Mutating a nanobody against a plasmid stabilization protein

The starting design is a nanobody (VHH) of 119 residues that sits across a helix, a strand and neighbouring loops of a plasmid stabilization protein from the Terrabacteria group. All structures here are modelled, and every effect on binding is a prediction, not a measurement.

Target: MMRWTMDKGPQYKVIVSERARQMLAGHVRFLAQKSPDAARRTKNELMNAIRSLSTMPERFPFLNAEFIPLNKYHKIFVEKWCLILYQIKDQTVYVDYIVDCRQDYGWLIR

Starting design: EVQLVESGGGLVQPGGSLRLSCAASGRTSSIALMGWFRQAPGQEREFVALIAISGGFIDYSDSAKGRFTISRDNAKNTVYLQMNSLKPEDTGVYFCAATDEDSLDDWYWGQGTQVTVSS

Numbering runs sequentially along each chain, and residues belong to the binder unless marked as the target's. At the centre, Leu33 of CDR1 rests against target Asn48, Arg51 and Ser52 on the helix, while Ala32, Thr99, Glu101 and Ser103 gather around target Arg51. CDR2 follows the same helix, making backbone hydrogen bonds with target Asn44 and Glu45, and its Asp59 forms a salt bridge with target Arg59. In CDR3, Leu104 and Asp105 reach the target strand at Lys13 and Val14, and Trp107 lies against target Gln11 and Thr55. Framework residues cover the target's N-terminal loop and its Thr55 and Met56. This is the first working design.

1. Ala52 to Val and Gly55 to Ser enlarge two small CDR2 residues. Ala52 grazes target Asn48, and Gly55 just reaches target Asn44 and Glu45. Computed binding goes down sharply, and the nanobody has no reliable placement. There may be little room beside the helix, or the turn may need glycine's backbone freedom.

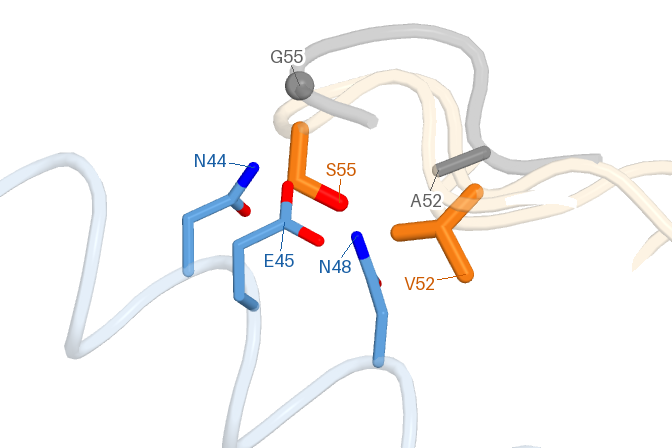
Gly55 to Ser and Ala52 to Val on the earlier pose, with old side chains gray, new ones orange, and target Asn44, Glu45 and Asn48 blue. Only one of the repeated predictions is pictured each time, with dashes for its possible hydrogen bonds; the text follows the consensus of the predictions, so the two can differ.

2. Leu33 to Met comes with Leu104 to Ala. Leu33 holds the central helix contact, and Leu104 lies against target Val14 and Ile50. The design underperforms badly in silico, leaving no trustworthy pose. Alanine probably leaves a hydrophobic patch uncovered, though the more flexible methionine could also contribute.

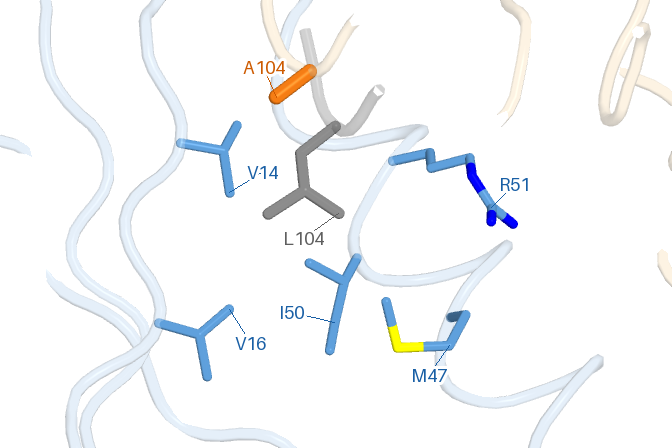
Leu104 to Ala, overlaid on the earlier pose near target Val14, Val16, Met47 and Ile50.

3. Leu33 to Lys and Leu104 to Val alter the same contacts, with the target helix and with target Val14 and Ile50. The predicted loss is large, and the interface is unresolved. Lysine would bring positive charge close to target Arg51, while valine may be too short to span strand and helix.

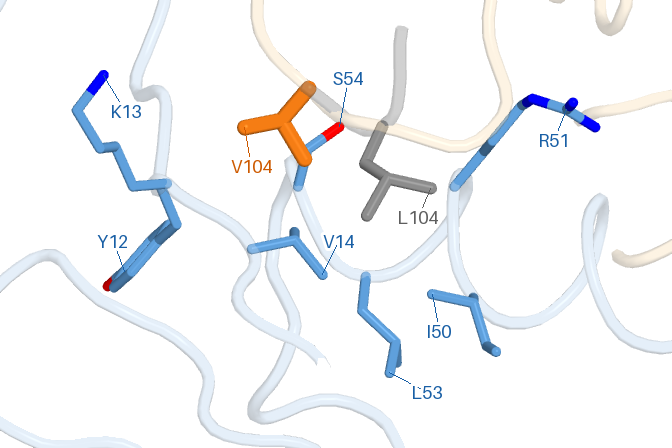
Leu104 to Val on the earlier pose, beside target Lys13, Val14 and Ile50.

4. Thr99 to Gly and Ser103 to Tyr change two neighbours of target Arg51, the first leaning on it and the second sharing a backbone hydrogen bond. This design is far inferior by the score and has no dependable pose. Removing one side chain while adding a ring nearby could disturb the shape of CDR3.

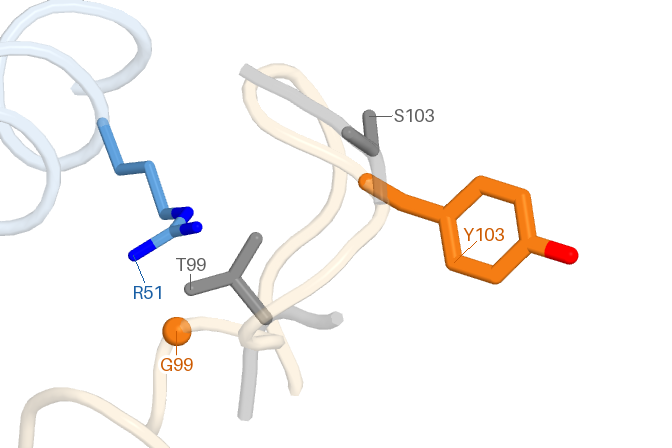
Ser103 to Tyr and Thr99 to Gly, shown with target Arg51.

5. Ala32 to Ile is paired with Asp100 to Leu. Ala32 sits against target Arg51, which Asp100 only brushes. The pair is predicted to destabilize the complex severely, and new contacts cannot be assigned. A branched isoleucine may not fit where alanine's methyl group meets the arginine.

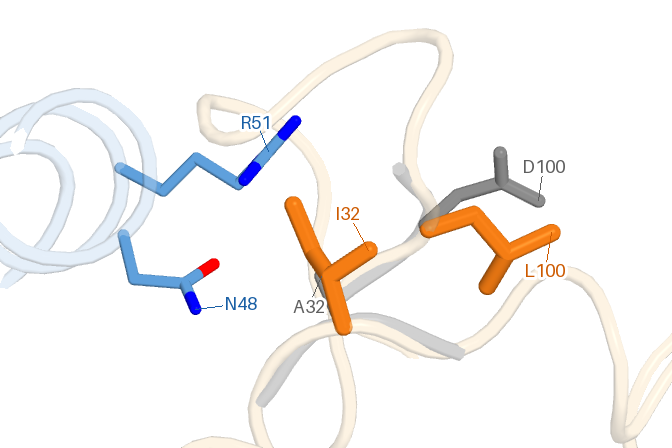
Ala32 to Ile and Asp100 to Leu, superposed on the earlier pose with target Asn48 and Arg51.

6. Ser54 to Glu and Phe57 to Leu both fall in CDR2. Ser54 has a backbone hydrogen bond with target Asn44; Phe57 has one with target Glu45 and covers target Asn48, Ala49 and Ser52. Computed binding goes up sharply, and this becomes the working design. Glu54 keeps its backbone bond, adds another with target Asn48 and forms a salt bridge with target Arg40. Leu57 touches only target Asn48. Elsewhere, Phe47 loses target Arg59 and Asp59 loses target Phe60. The new polar contacts may outweigh the lost packing, or leucine may let the loop settle more comfortably; the two effects cannot be separated.

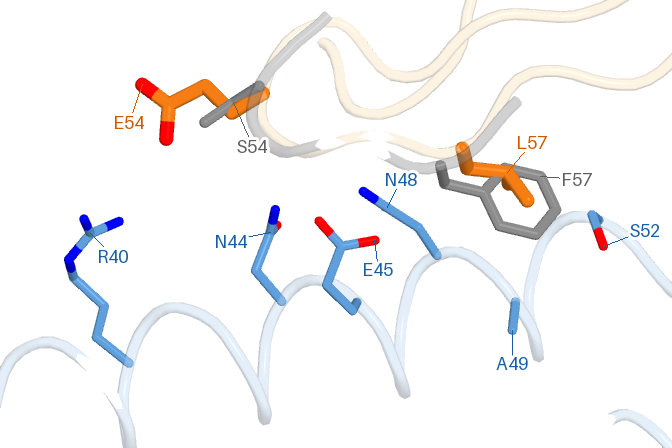
Phe57 to Leu and Ser54 to Glu, with target Arg40, Asn44, Glu45, Asn48, Ala49 and Ser52.

7. Ala32 to Leu accompanies Asp105 to Asn. Ala32 meets target Arg51, while Asp105 lies along target Lys13 and Val14 and hydrogen-bonds to the latter's backbone. A large predicted loss follows, with no credible placement. Leucine may crowd the arginine, and asparagine gives up a negative charge that plausibly suits the nearby lysine.

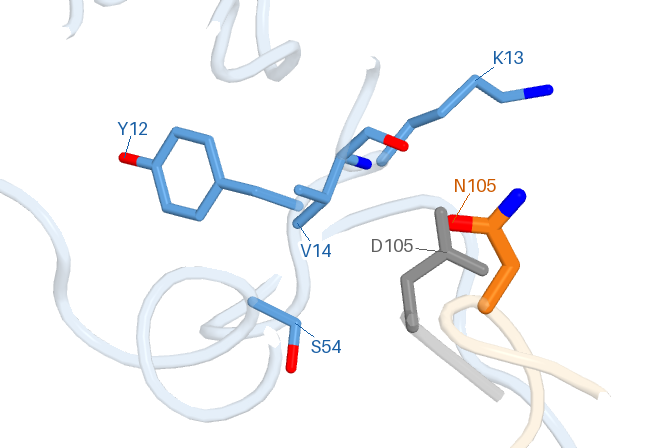
Asp105 to Asn on the earlier pose, near target Tyr12, Lys13 and Val14.

8. Leu33 to Ala trims the side chain on target Asn48, Arg51 and Ser52, and Leu57 to Phe restores the original ring where leucine touches target Asn48. In silico, this greatly underperforms the working design and yields no clear pose. Phe57 is compatible with the starting pose, so lost packing at position 33 is a reasonable suspect, although the reversion may cost something too.

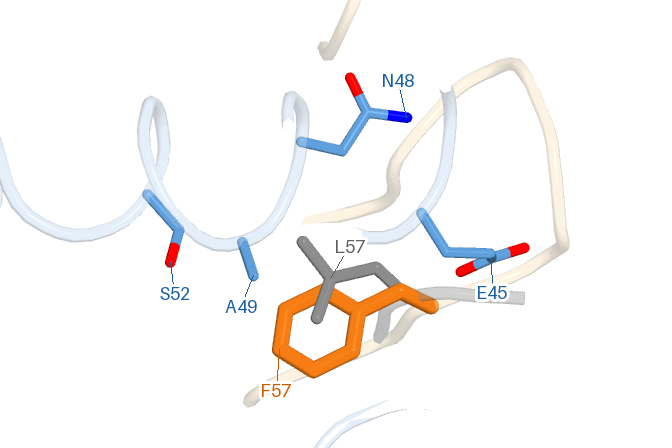
Leu57 to Phe, overlaid on the earlier pose with target Glu45, Asn48, Ala49 and Ser52.

9. Thr99 to Leu and Asp100 to Tyr replace adjacent CDR3 residues that both only skim target Arg51 in the working design. The result is superior by the score, and both mutations are carried forward. Leu99 now packs against the arginine, while Tyr100 remains marginal. Ser103 loses its backbone bond with target Arg51, Leu104 leaves target Ile50, and Asp105 stops packing against target Val14 but keeps its hydrogen bond. Leucine may cover the arginine's aliphatic stem better, though a contribution from tyrosine cannot be excluded.

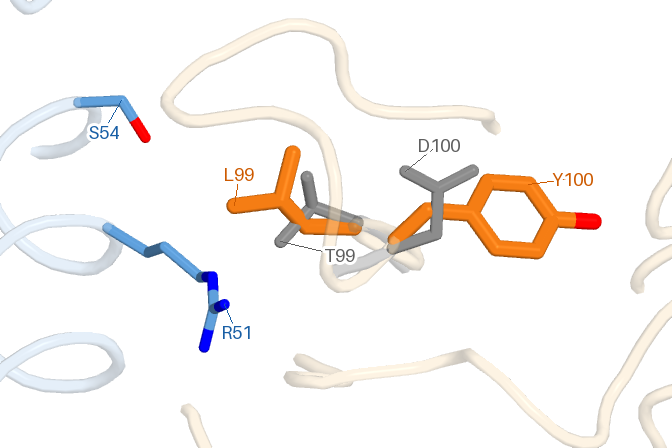
Thr99 to Leu and Asp100 to Tyr, beside target Arg51 and Ser54.

10. Glu54 to Tyr is combined with Leu104 to Ile. Glu54 now has its backbone bonds with target Asn44 and Asn48 but no salt bridge, and Leu104 rests on target Val14. Computed binding falls steeply, and the placement becomes uncertain. A bulky ring could displace CDR2, and isoleucine's branch near the backbone may fit poorly beside the strand.

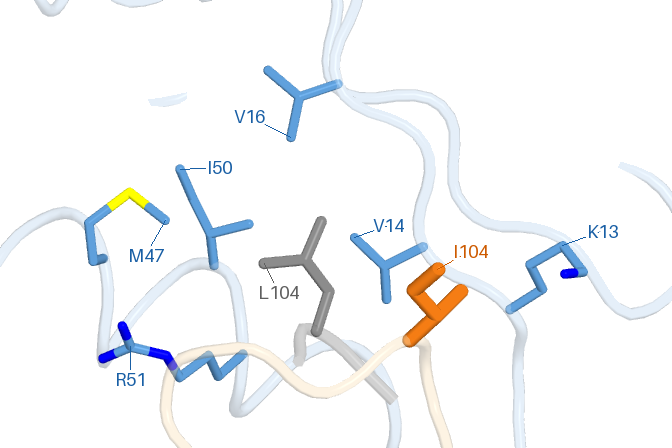
Leu104 to Ile on the earlier pose, among target Val14, Val16, Met47 and Ile50.

11. Glu54 to Ser reverts the residue bonded to target Asn44 and Asn48, and Leu99 to Ile reshapes the one on target Arg51. Together they are predicted to destabilize the complex greatly. The pose shifts: Ser54 finds no consistent partner, and Ile99 meets target Arg102. Glutamate, leucine or both probably help hold the nanobody in register on the helix.

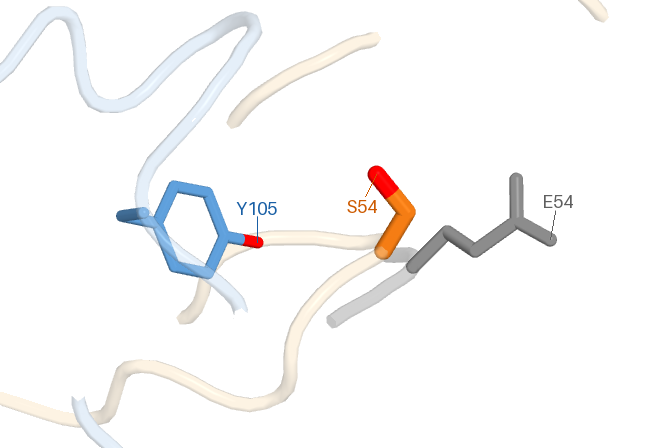
Glu54 to Ser, with the old binder superposed on the new pose and target Tyr105 drawn.

12. Leu33 to Tyr puts a ring at the central helix contact, and Tyr100 to Glu puts an acid at the fringe of target Arg51. The design is markedly inferior by the score, with no convincing pose. Tyrosine may be too large for position 33, and any attraction between glutamate and the arginine appears insufficient to compensate.

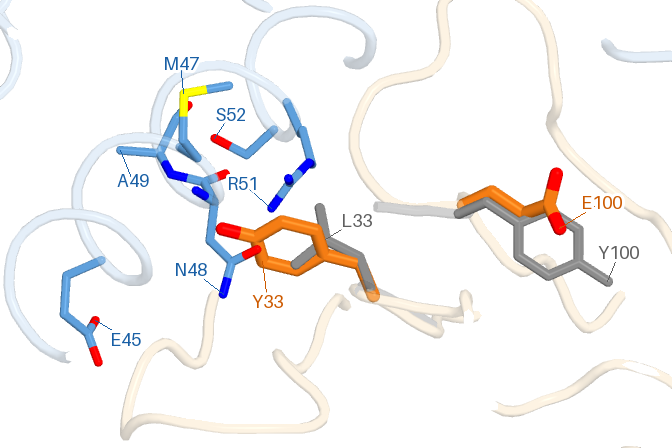
Leu33 to Tyr and Tyr100 to Glu on the earlier pose, facing target Asn48, Arg51 and Ser52.

13. Leu99 to Tyr and Leu104 to Tyr replace the leucines on target Arg51 and Val14, respectively. The outcome is a heavy predicted loss, without an interpretable interface. One or both sites may be unable to accommodate a long, rigid ring with a polar tip.

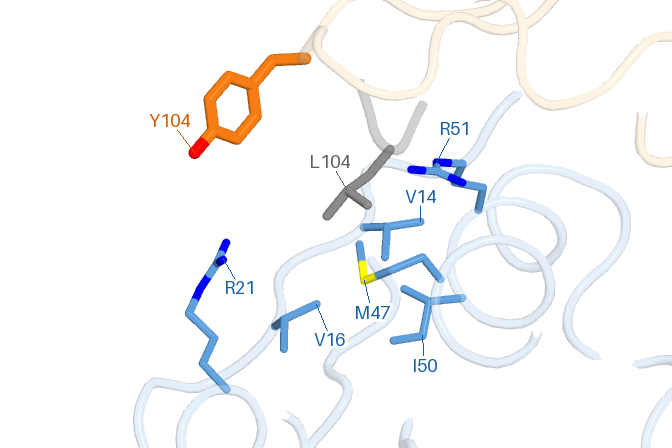
Leu104 to Tyr, laid on the earlier pose near target Val14, Val16, Arg21 and Met47.

14. Ala32 to Leu, beside target Arg51, is joined by Asp59 to Phe, at the salt bridge with target Arg59. The design underperforms by a wide margin in silico and cannot be placed reliably. Phenylalanine can stack on arginine but cannot replace the charge pairing, and crowding at position 32 may add to the cost.

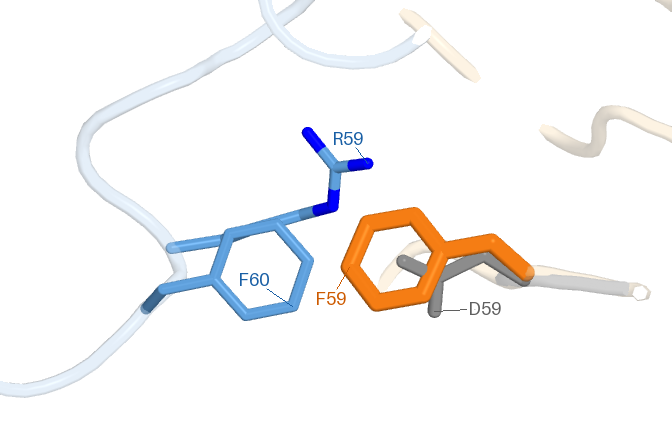
Asp59 to Phe on the earlier pose, next to target Arg59 and Phe60.

15. Ala32 to Leu again enlarges the contact with target Arg51, while Asp59 to Arg reverses the charge facing target Arg59. Computed binding drops a long way. The nanobody adopts a different pose, with Leu32 on target Ala25 and Val28, and its Arg59 lying against target Gln33 and hydrogen-bonding to that residue's backbone. Repulsion between the arginines, perhaps with the added bulk of Leu32, plausibly disfavors the original site.

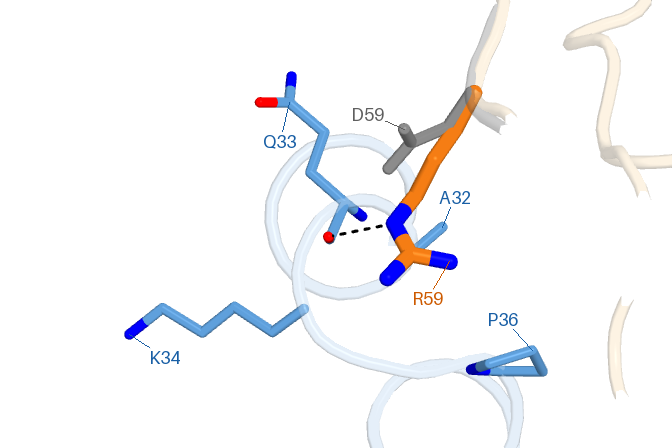
Asp59 to Arg, with the old binder laid on the new pose near target Ala32, Gln33, Lys34 and Pro36.

16. Gly55 to Asp changes the residue skirting target Asn44 and Glu45, and Asp105 to Thr changes the one touching target Lys13 and bonded to the backbone of target Val14. The predicted loss is substantial, and no pose is well defined. Aspartate could repel target Glu45 or strain the turn, while threonine may fail to reproduce the bond to the strand.

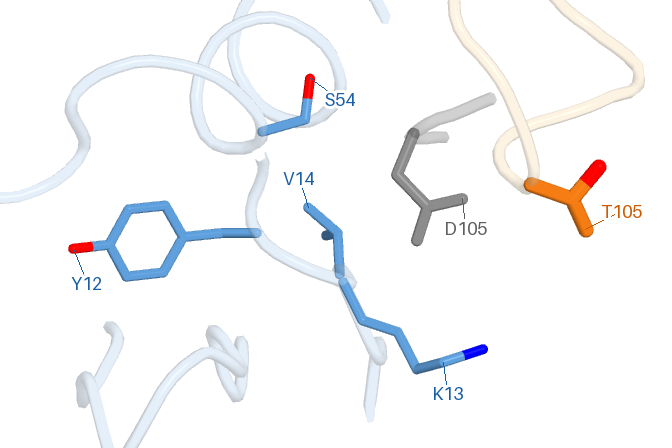
Asp105 to Thr, overlaid on the earlier pose with target Tyr12, Lys13, Val14 and Ser54.

17. Ala32 to Leu and Leu33 to Phe enlarge neighbouring CDR1 residues that share target Arg51, with Leu33 also covering target Asn48 and Ser52. The design is far inferior by the score, and its contacts remain undetermined. The likeliest reading is too much bulk between CDR1 and the helix.

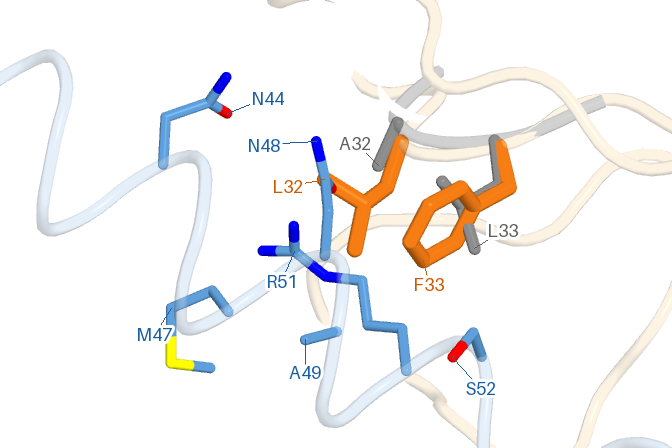
Leu33 to Phe and Ala32 to Leu on the earlier pose, against target Asn48, Arg51 and Ser52.

The best overall is design 9, which carries Ser54 to Glu, Phe57 to Leu, Thr99 to Leu and Asp100 to Tyr. It far outperforms the starting design in silico, and its interface is modelled with confidence.

Final design: EVQLVESGGGLVQPGGSLRLSCAASGRTSSIALMGWFRQAPGQEREFVALIAIEGGLIDYSDSAKGRFTISRDNAKNTVYLQMNSLKPEDTGVYFCAALYEDSLDDWYWGQGTQVTVSS

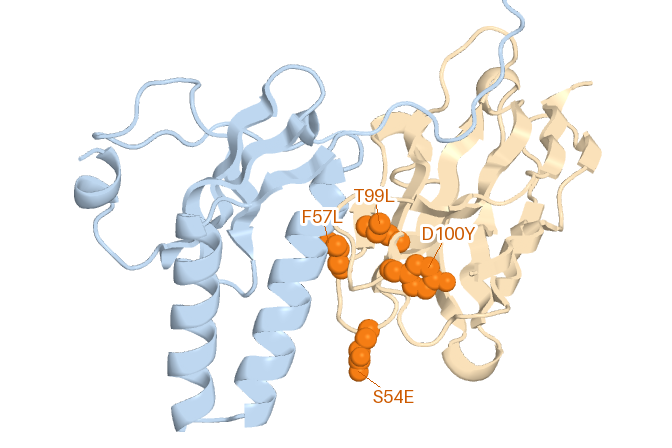
The whole final complex, with the target pale blue, the binder pale orange and the side chains that differ from the start as orange spheres.

The predictions favor a binder that fits the target helix with modest aliphatic side chains: Ala32 and Leu99 on target Arg51, Leu33 across target Asn48, Arg51 and Ser52, and Leu57 on target Asn48. Polar contacts flank this patch, through backbone bonds at Glu54, Gly56 and Glu101 and an acid at position 59 facing target Arg59. At the strand, they favor Leu104 on target Val14 and Asp105 bonded to its backbone. Tyr100 is retained, though its contacts explain little. Trp107 and the framework residues Phe37, Arg45, Phe47 and Trp109 cover the target loops, but alternatives there are untested.

Because every mutation comes paired with another, preferences at single positions remain inferences. With that caution, the predictions argue against enlarging Ala32 or Gly55, removing the acids at 54, 59 and 105, or exchanging the leucines at 33, 99 and 104. Even close relatives of leucine appear only in designs with large predicted losses, which suggests that this surface needs a particular side-chain shape as well as hydrophobicity.